The target was a bacterial acyl carrier protein.

Target sequence: MTNSQDIAQRVRQVLAQQARLSHDALTLDDTADLYQAGMTSHASVNVMLALEAEFDVEFPDHMLTRAVFASISAITAAVARLTDA

Starting antibody Fv, numbered sequentially along each chain: VH: EVQLVQSGAEVKKPGASVKVSCKASGYTFTDYNLHWVRQAPGQGLEWIGGIFPFFGKIKYRQKFQGRVTMTADTSTSTVYMELSSLRSEDTAVYYCAREVFYITDTTSYAYFDVWGQGTLVTVSS VL: DVQVTQSPSSLSASVGDRVTITCRSSQSLDSSNGGNFLSWYLHKPGKAPQLLIYEVSNRASGVPDRFSGSGSGTDFTLTISSLQPEDFATYYCMQLKDNIYTFGQGTKVEIK

Computed backbone of the complex, before any changes:
Amino acid sequence: MTNSQDIAQRVRQVLAQQARLSHDALTLDDTADLYQAGMTSHASVNVMLALEAEFDVEFPDHMLTRAVFASISAITAAVARLTDA
Amino acid sequence: EVQLVQSGAEVKKPGASVKVSCKASGYTFTDYNLHWVRQAPGQGLEWIGGIFPFFGKIKYRQKFQGRVTMTADTSTSTVYMELSSLRSEDTAVYYCAREVFYITDTTSYAYFDVWGQGTLVTVSS
Amino acid sequence: DVQVTQSPSSLSASVGDRVTITCRSSQSLDSSNGGNFLSWYLHKPGKAPQLLIYEVSNRASGVPDRFSGSGSGTDFTLTISSLQPEDFATYYCMQLKDNIYTFGQGTKVEIK
């Protein structure tokens, strides 16, 4: 039940540490475009690596796209798929 | 009108190298991944590898590791595949293809939606 | 690593026939952890391959409804409910698993 909410909150924590956003990641709208909020393509690589460490996953090659890392909701969907049994 | 336009046919001798180009148009180049697939005469399709431009990643099928080099030039929206130490069994039509990936909380897809016209590479002595 | 086998390798059929092609993977494609994706392609000599079906059963844009896909686990099927003259071609399934893209060996559909 709270698994998706837990994932999204942990995603927000990673973004707060890594994404260099101009907005507070803990309060940013889940659908807001992270690149418009200040995340560079270089920062998105660091975000990806931090997410892999946080959730103990490896992003498959086909998920390595701008769209997957463009919002909290997109990242949460991807992580949920990678952690879902 | 997404298009992938490939360079023309090549004839090579065994031991040489070939470099095939694939120019993308009609979309934002770095938003999609590109792949190379070949078909030898009388054979099926064989995946060679892919380029993932947004993250700067490249993946090769193990069979081709050490002989294939794939590169991308974002300023021209062009992908290149170079295959070295050519053998007669490398005679094939080489295709580039665009990968679409889509994900929501309920659905995800990955497939090759647009293909280049193909480049015939002939390796003969 | 993953083997993908199509059956039959070839078949002969008439316009109007129902055709069934199977695709079998050596490993299960049912995965929620990044996806084991199966798609079907049509390929005619001198032409680029064309996407027909993605994620097992979804028709690509512009693909006629006589094409359908089904299956799960290791076994997948492409069905053409009533063959048309433009359907004589070679059909390939493709699996994505563990970052590797694997095509079946192809099924050639020929006019009887």

All structures and binding outcomes here were computed, with no measured affinities behind them.

In the heavy-chain p.Phe54Thr variant of round 1, predicted binding was far weaker than in the starting design. Phe54, in CDR-H2, had rested against target Tyr35, Ser41 and Arg66. The variant could not be placed reliably on the target, so its contacts were unknown, but a small threonine probably could not cover the surface that the ring had occupied.

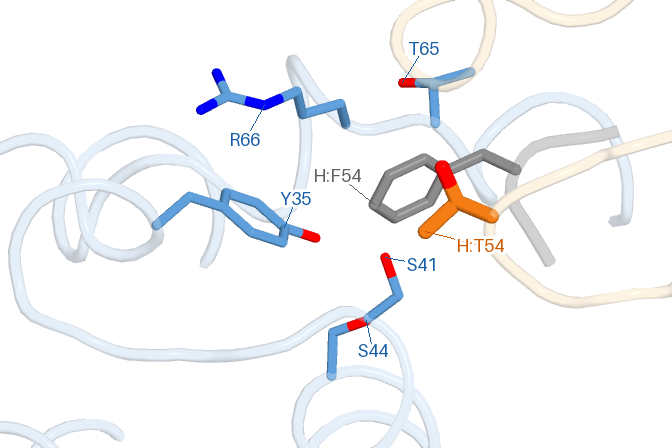
Heavy-chain p.Phe54Thr, with the old side chain in gray, the new one in orange, and target residues including Tyr35, Ser41 and Arg66 in blue. Only one of the repeated predictions is pictured each time, with dashes for its possible hydrogen bonds; the description keeps to bonds found in a majority of the models.

In round 2, heavy-chain p.Asp105Tyr + p.Ser108Glu left predicted binding about as it was. Both CDR-H3 residues had only grazed the target. Tyr105 now lay against target Ser4, Thr76, Ala77 and Ala80, Glu108 formed a salt bridge with target Arg81, and light-chain Asn99 reached target Pro60. The cost of taking exposed groups out of water may have offset these extra contacts, and the pair was not kept.

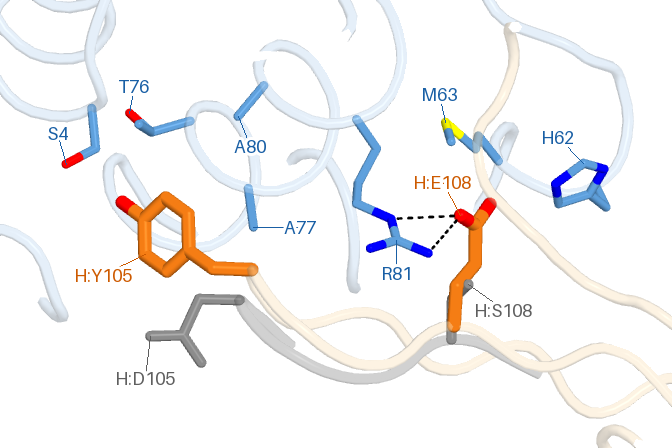
Heavy-chain p.Asp105Tyr + p.Ser108Glu with target Ser4, Thr76, Ala77, Ala80 and Arg81.

The heavy-chain p.Asn33Arg variant of round 3 was predicted to engage the target far less strongly than the current lead did. Asn33, in CDR-H1, had sat just within reach of target Asp61, His62, Leu64 and Thr65. Arginine might have paired with the aspartate, but no dependable complex emerged, suggesting too little room for so long a side chain.

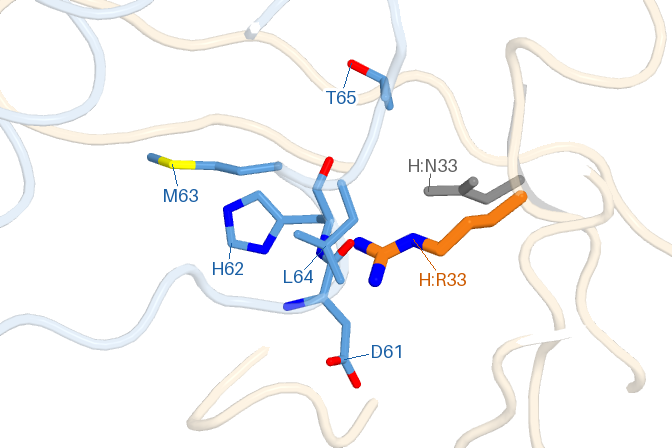
Heavy-chain p.Asn33Arg, laid onto the earlier design's pose, with target Asp61, His62, Leu64 and Thr65.

For predicted binding, heavy-chain p.Asn33Ser + light-chain p.Asn33Ile was very harmful in round 4. The light-chain asparagine, in CDR-L1, had brushed target Arg81 and Leu82. Two amides at the interface were removed together and the variant's placement was uncertain, so the loss could not be assigned to either change.

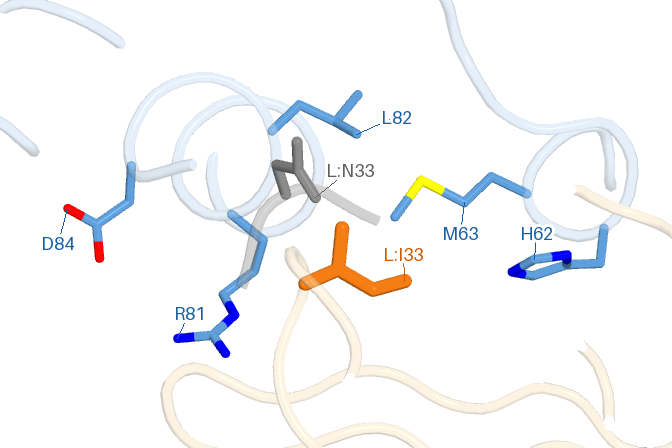
Light-chain p.Asn33Ile with target Met63, Arg81 and Leu82.

In round 5, light-chain p.Asn33Leu weakened computed binding. Where asparagine had made only marginal contact, leucine packed against target Met63, Arg81 and Leu82, and its backbone hydrogen-bonded to Arg81. These apparently favorable contacts did not explain the loss. The starting design remained the current lead.

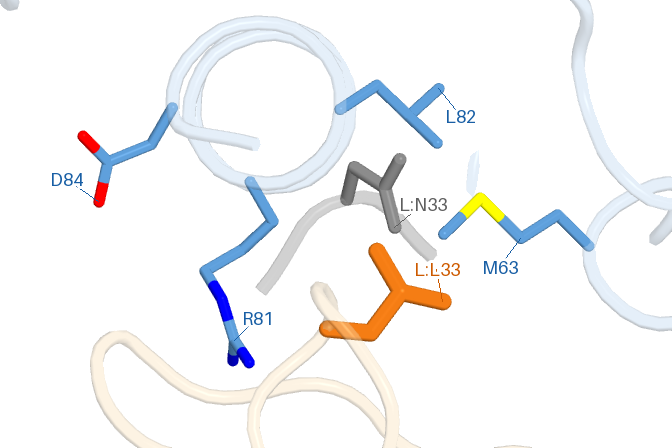
Light-chain p.Asn33Leu with target Met63, Arg81, Leu82 and Asp84.

In the heavy-chain p.Pro53Leu + p.Asp105Ser variant of round 6, predicted binding was stronger than in the current lead. Position 53, in CDR-H2, had no lasting target contact before or after, and Ser105 skimmed target Ala77 and Arg81 as aspartate had. Heavy-chain Phe54 even lost its contact with target Ser41. The contacts thus offered no explanation, although replacing a rigid proline might have let CDR-H2 settle differently. Both changes were carried forward.

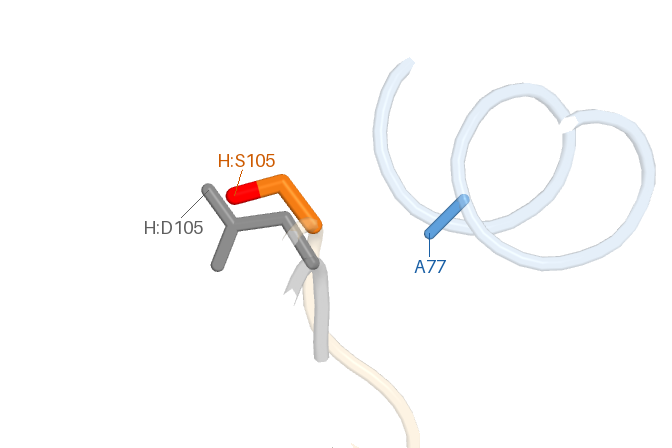
Heavy-chain p.Asp105Ser with target Ala77.

In round 7, heavy-chain p.Asn33Phe + p.Ile103Trp greatly weakened modelled binding. Ile103, in CDR-H3, had fitted against Ala77, Ala78 and Arg81 on a target helix, while Asn33 had bordered target Asp61 and His62. The variant had no trustworthy bound structure. Either large ring could have crowded the interface, but their effects were not separated.

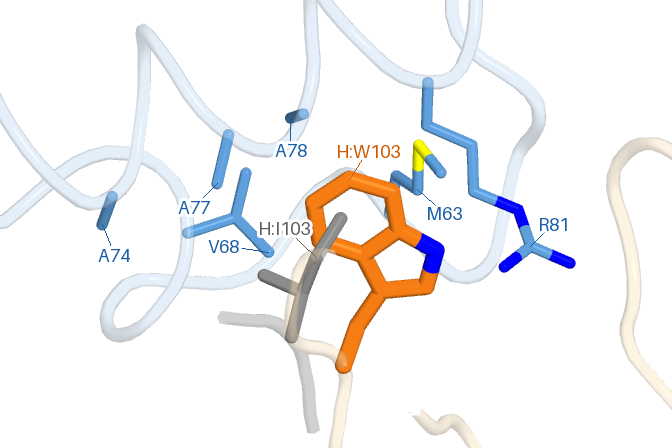
Heavy-chain p.Ile103Trp with target Met63, Val68, Ala77, Ala78 and Arg81.

The heavy-chain p.Tyr32Leu variant of round 8 was predicted to engage the target about as strongly as the current lead did. Neither side chain at this CDR-H1 position touched the target consistently. Neighboring heavy-chain Asp31 lost its contact with target Arg66, apparently at little cost. Tyrosine was retained.

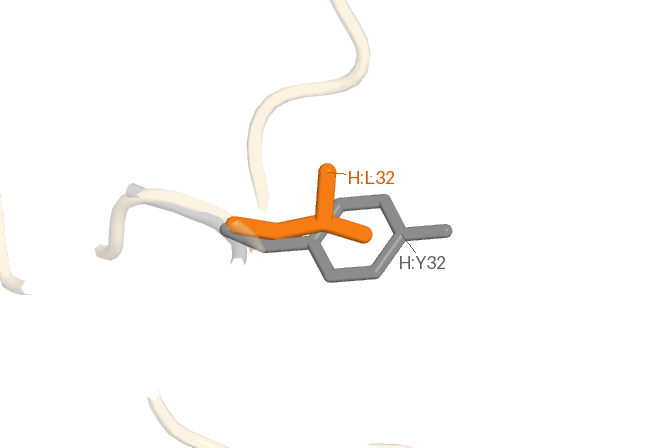
Heavy-chain p.Tyr32Leu, with no target residue close enough to be drawn.

For computed binding, light-chain p.Asn99Tyr was severely harmful in round 9. Asn99, in CDR-L3, had packed against target Asp61 and hydrogen-bonded to its backbone. No reliable pose was found with tyrosine. Hydrogen bonds demand a particular distance and angle, and the long aromatic side chain probably could not reproduce those of the compact amide.

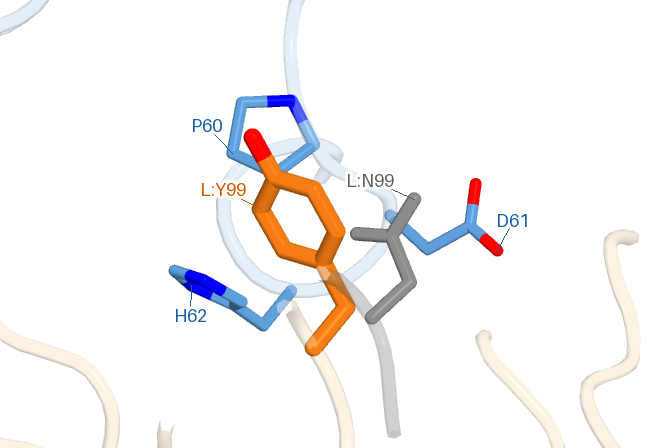
Light-chain p.Asn99Tyr with target Pro60, Asp61 and His62.

In round 10, heavy-chain p.Phe54Gln sharply weakened predicted binding. In the current lead, the ring had lain against target Tyr35, Thr65 and Arg66, whereas the variant's position on the target was unresolved. Glutamine offered more reach than threonine yet also fared badly, suggesting that this patch favored a broad, nonpolar face.

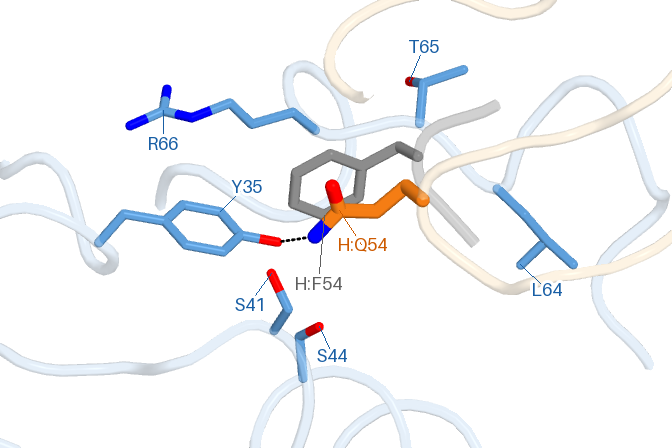
Heavy-chain p.Phe54Gln with target Tyr35, Thr65 and Arg66.

In the heavy-chain p.Ser105Asp variant of round 11, predicted binding was about as strong as in the current lead. Both residues only skirted target Ala77 and Arg81. By undoing half of round 6 without penalty, this change pointed to heavy-chain p.Pro53Leu as the likely source of that gain. Ser105 stayed in place.

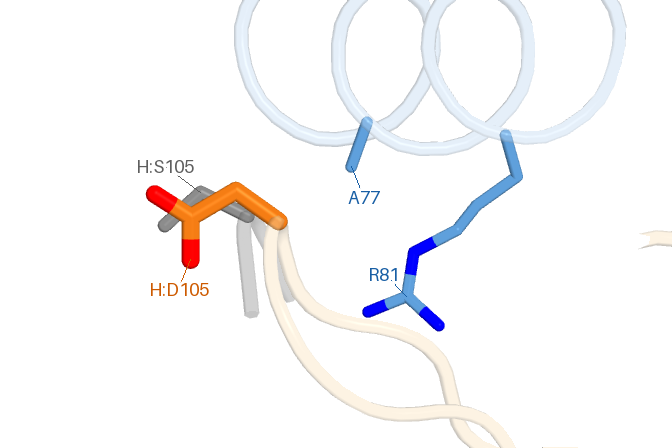
Heavy-chain p.Ser105Asp with target Ala77 and Arg81.

In round 12, heavy-chain p.Thr104Val strengthened predicted binding. In the current lead, this CDR-H3 threonine had made only glancing contact with target Ala77 and Arg81. Valine made no persistent contact, and heavy-chain Asp31 lost its packing against target Arg66, so contacts did not account for the gain. Exchanging a hydroxyl for a methyl group while preserving the branched shape may have favored the loop's bound conformation. Val104 was carried forward.

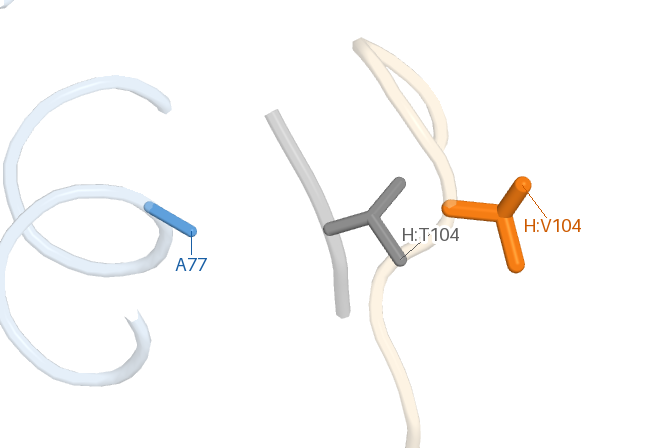
Heavy-chain p.Thr104Val with target Ala77.

The light-chain p.Lys97Val variant of round 13 was predicted to engage the target far less strongly than the current lead did. Neither residue had a steady target contact to explain this. However, the position lay in CDR-L3 between Leu96 and Asn99, which met target His62 and Asp61 respectively. Valine, branched close to the backbone, may have disturbed the loop that presented them.

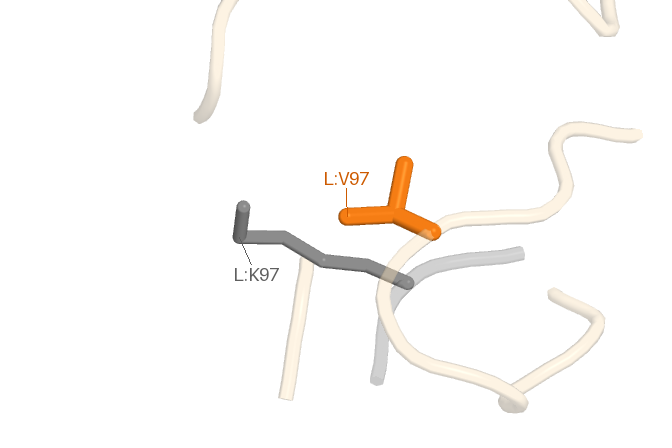
Light-chain p.Lys97Val, with no target residue near enough to be shown.

For modelled binding, heavy-chain p.Phe54Asp + p.Thr106Glu was very harmful in round 14. Phe54 had covered target Tyr35, Thr65 and Arg66, and the backbone of Thr106, in CDR-H3, had hydrogen-bonded to target Arg81. Although each acid was introduced near a target arginine, no credible complex resulted. Rounds 1 and 10 suggested that losing the ring was sufficient, leaving the effect of Glu106 unknown.

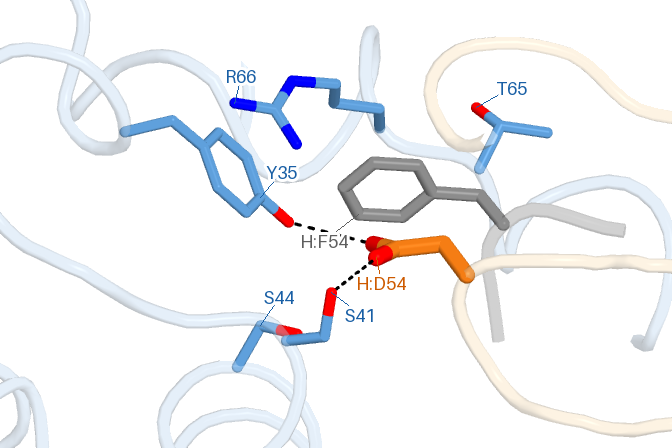
Heavy-chain p.Phe54Asp with target Tyr35, Thr65 and Arg66.

In round 15, heavy-chain p.Phe52Met strengthened computed binding. This CDR-H2 phenylalanine had packed against target Asp61, and methionine kept that contact while also reaching target Leu64. Elsewhere in the heavy chain, Asn33 gained a hydrogen bond to the target Asp61 backbone, Phe54 regained target Ser41, and Glu99 met target His62. Heavy-chain Lys57 lost its packing against Asp61 but kept its salt bridge. The flexible methionine plausibly followed this surface better than a rigid ring and let its neighbors settle. The variant became the current lead.

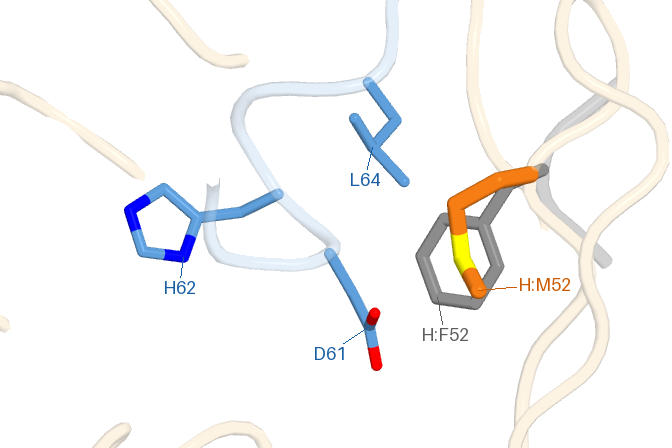
Heavy-chain p.Phe52Met with target Asp61, His62 and Leu64.

In the light-chain p.Lys97Val + p.Asn99Asp variant of round 16, predicted binding was far weaker than in the current lead. Position 97 again made no steady target contact. Asp99 kept the asparagine's contacts with target Asp61, added packing against Pro60 and hydrogen-bonded to His62, but it brought a negative charge close to that of Asp61. In the heavy chain, Asn33, Phe54 and Glu99 lost the contacts gained in round 15, while Lys57 packed against target Asp61 again and Ser108 hydrogen-bonded to target Arg81. Charge repulsion may have contributed, but p.Lys97Val had been very damaging alone, so the role of Asp99 remained uncertain.

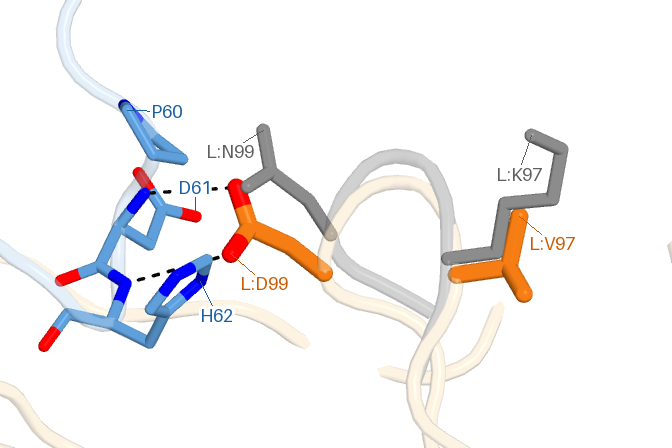
Light-chain p.Lys97Val + p.Asn99Asp with target Pro60, Asp61 and His62.

The best design was therefore that of round 15, carrying heavy-chain p.Phe52Met + p.Pro53Leu + p.Thr104Val + p.Asp105Ser with an unchanged light chain. Its interface was modelled with confidence, and it was predicted to bind far better than the starting design.

Final sequence: VH: EVQLVQSGAEVKKPGASVKVSCKASGYTFTDYNLHWVRQAPGQGLEWIGGIMLFFGKIKYRQKFQGRVTMTADTSTSTVYMELSSLRSEDTAVYYCAREVFYIVSTTSYAYFDVWGQGTLVTVSS VL: DVQVTQSPSSLSASVGDRVTITCRSSQSLDSSNGGNFLSWYLHKPGKAPQLLIYEVSNRASGVPDRFSGSGSGTDFTLTISSLQPEDFATYYCMQLKDNIYTFGQGTKVEIK

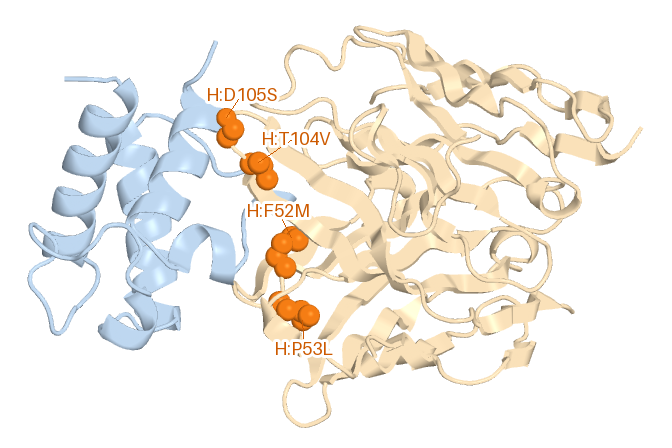
The whole final complex, with the target in pale blue, the binder in pale orange and the side chains that differ from the start as orange spheres.

Overall, the predictions favored a binder that combined nonpolar packing with precise polar contacts around target Asp61. In the heavy chain, they favored an aromatic ring at position 54 against target Tyr35 and Arg66, and a flexible methionine at 52 against Asp61 and Leu64. Heavy-chain Phe55 covered the hydrophobic patch around target Val45, Met48 and Phe69, Phe101 met His62, Met63 and Val68, and Ile103 lay on the helix bearing Arg81, although none of these was changed alone. Target Asp61 was best served by compact asparagines at heavy-chain 33 and light-chain 99, alongside the salt bridge from heavy-chain Lys57. Behind the contact surface, the predictions preferred heavy-chain Val104, probably heavy-chain Leu53, and light-chain Lys97 over valine. They argued against polar replacements for heavy-chain Phe54, bulky residues at heavy-chain 33 or light-chain 99, leucine at light-chain 33 and, less certainly, a negative charge beside target Asp61.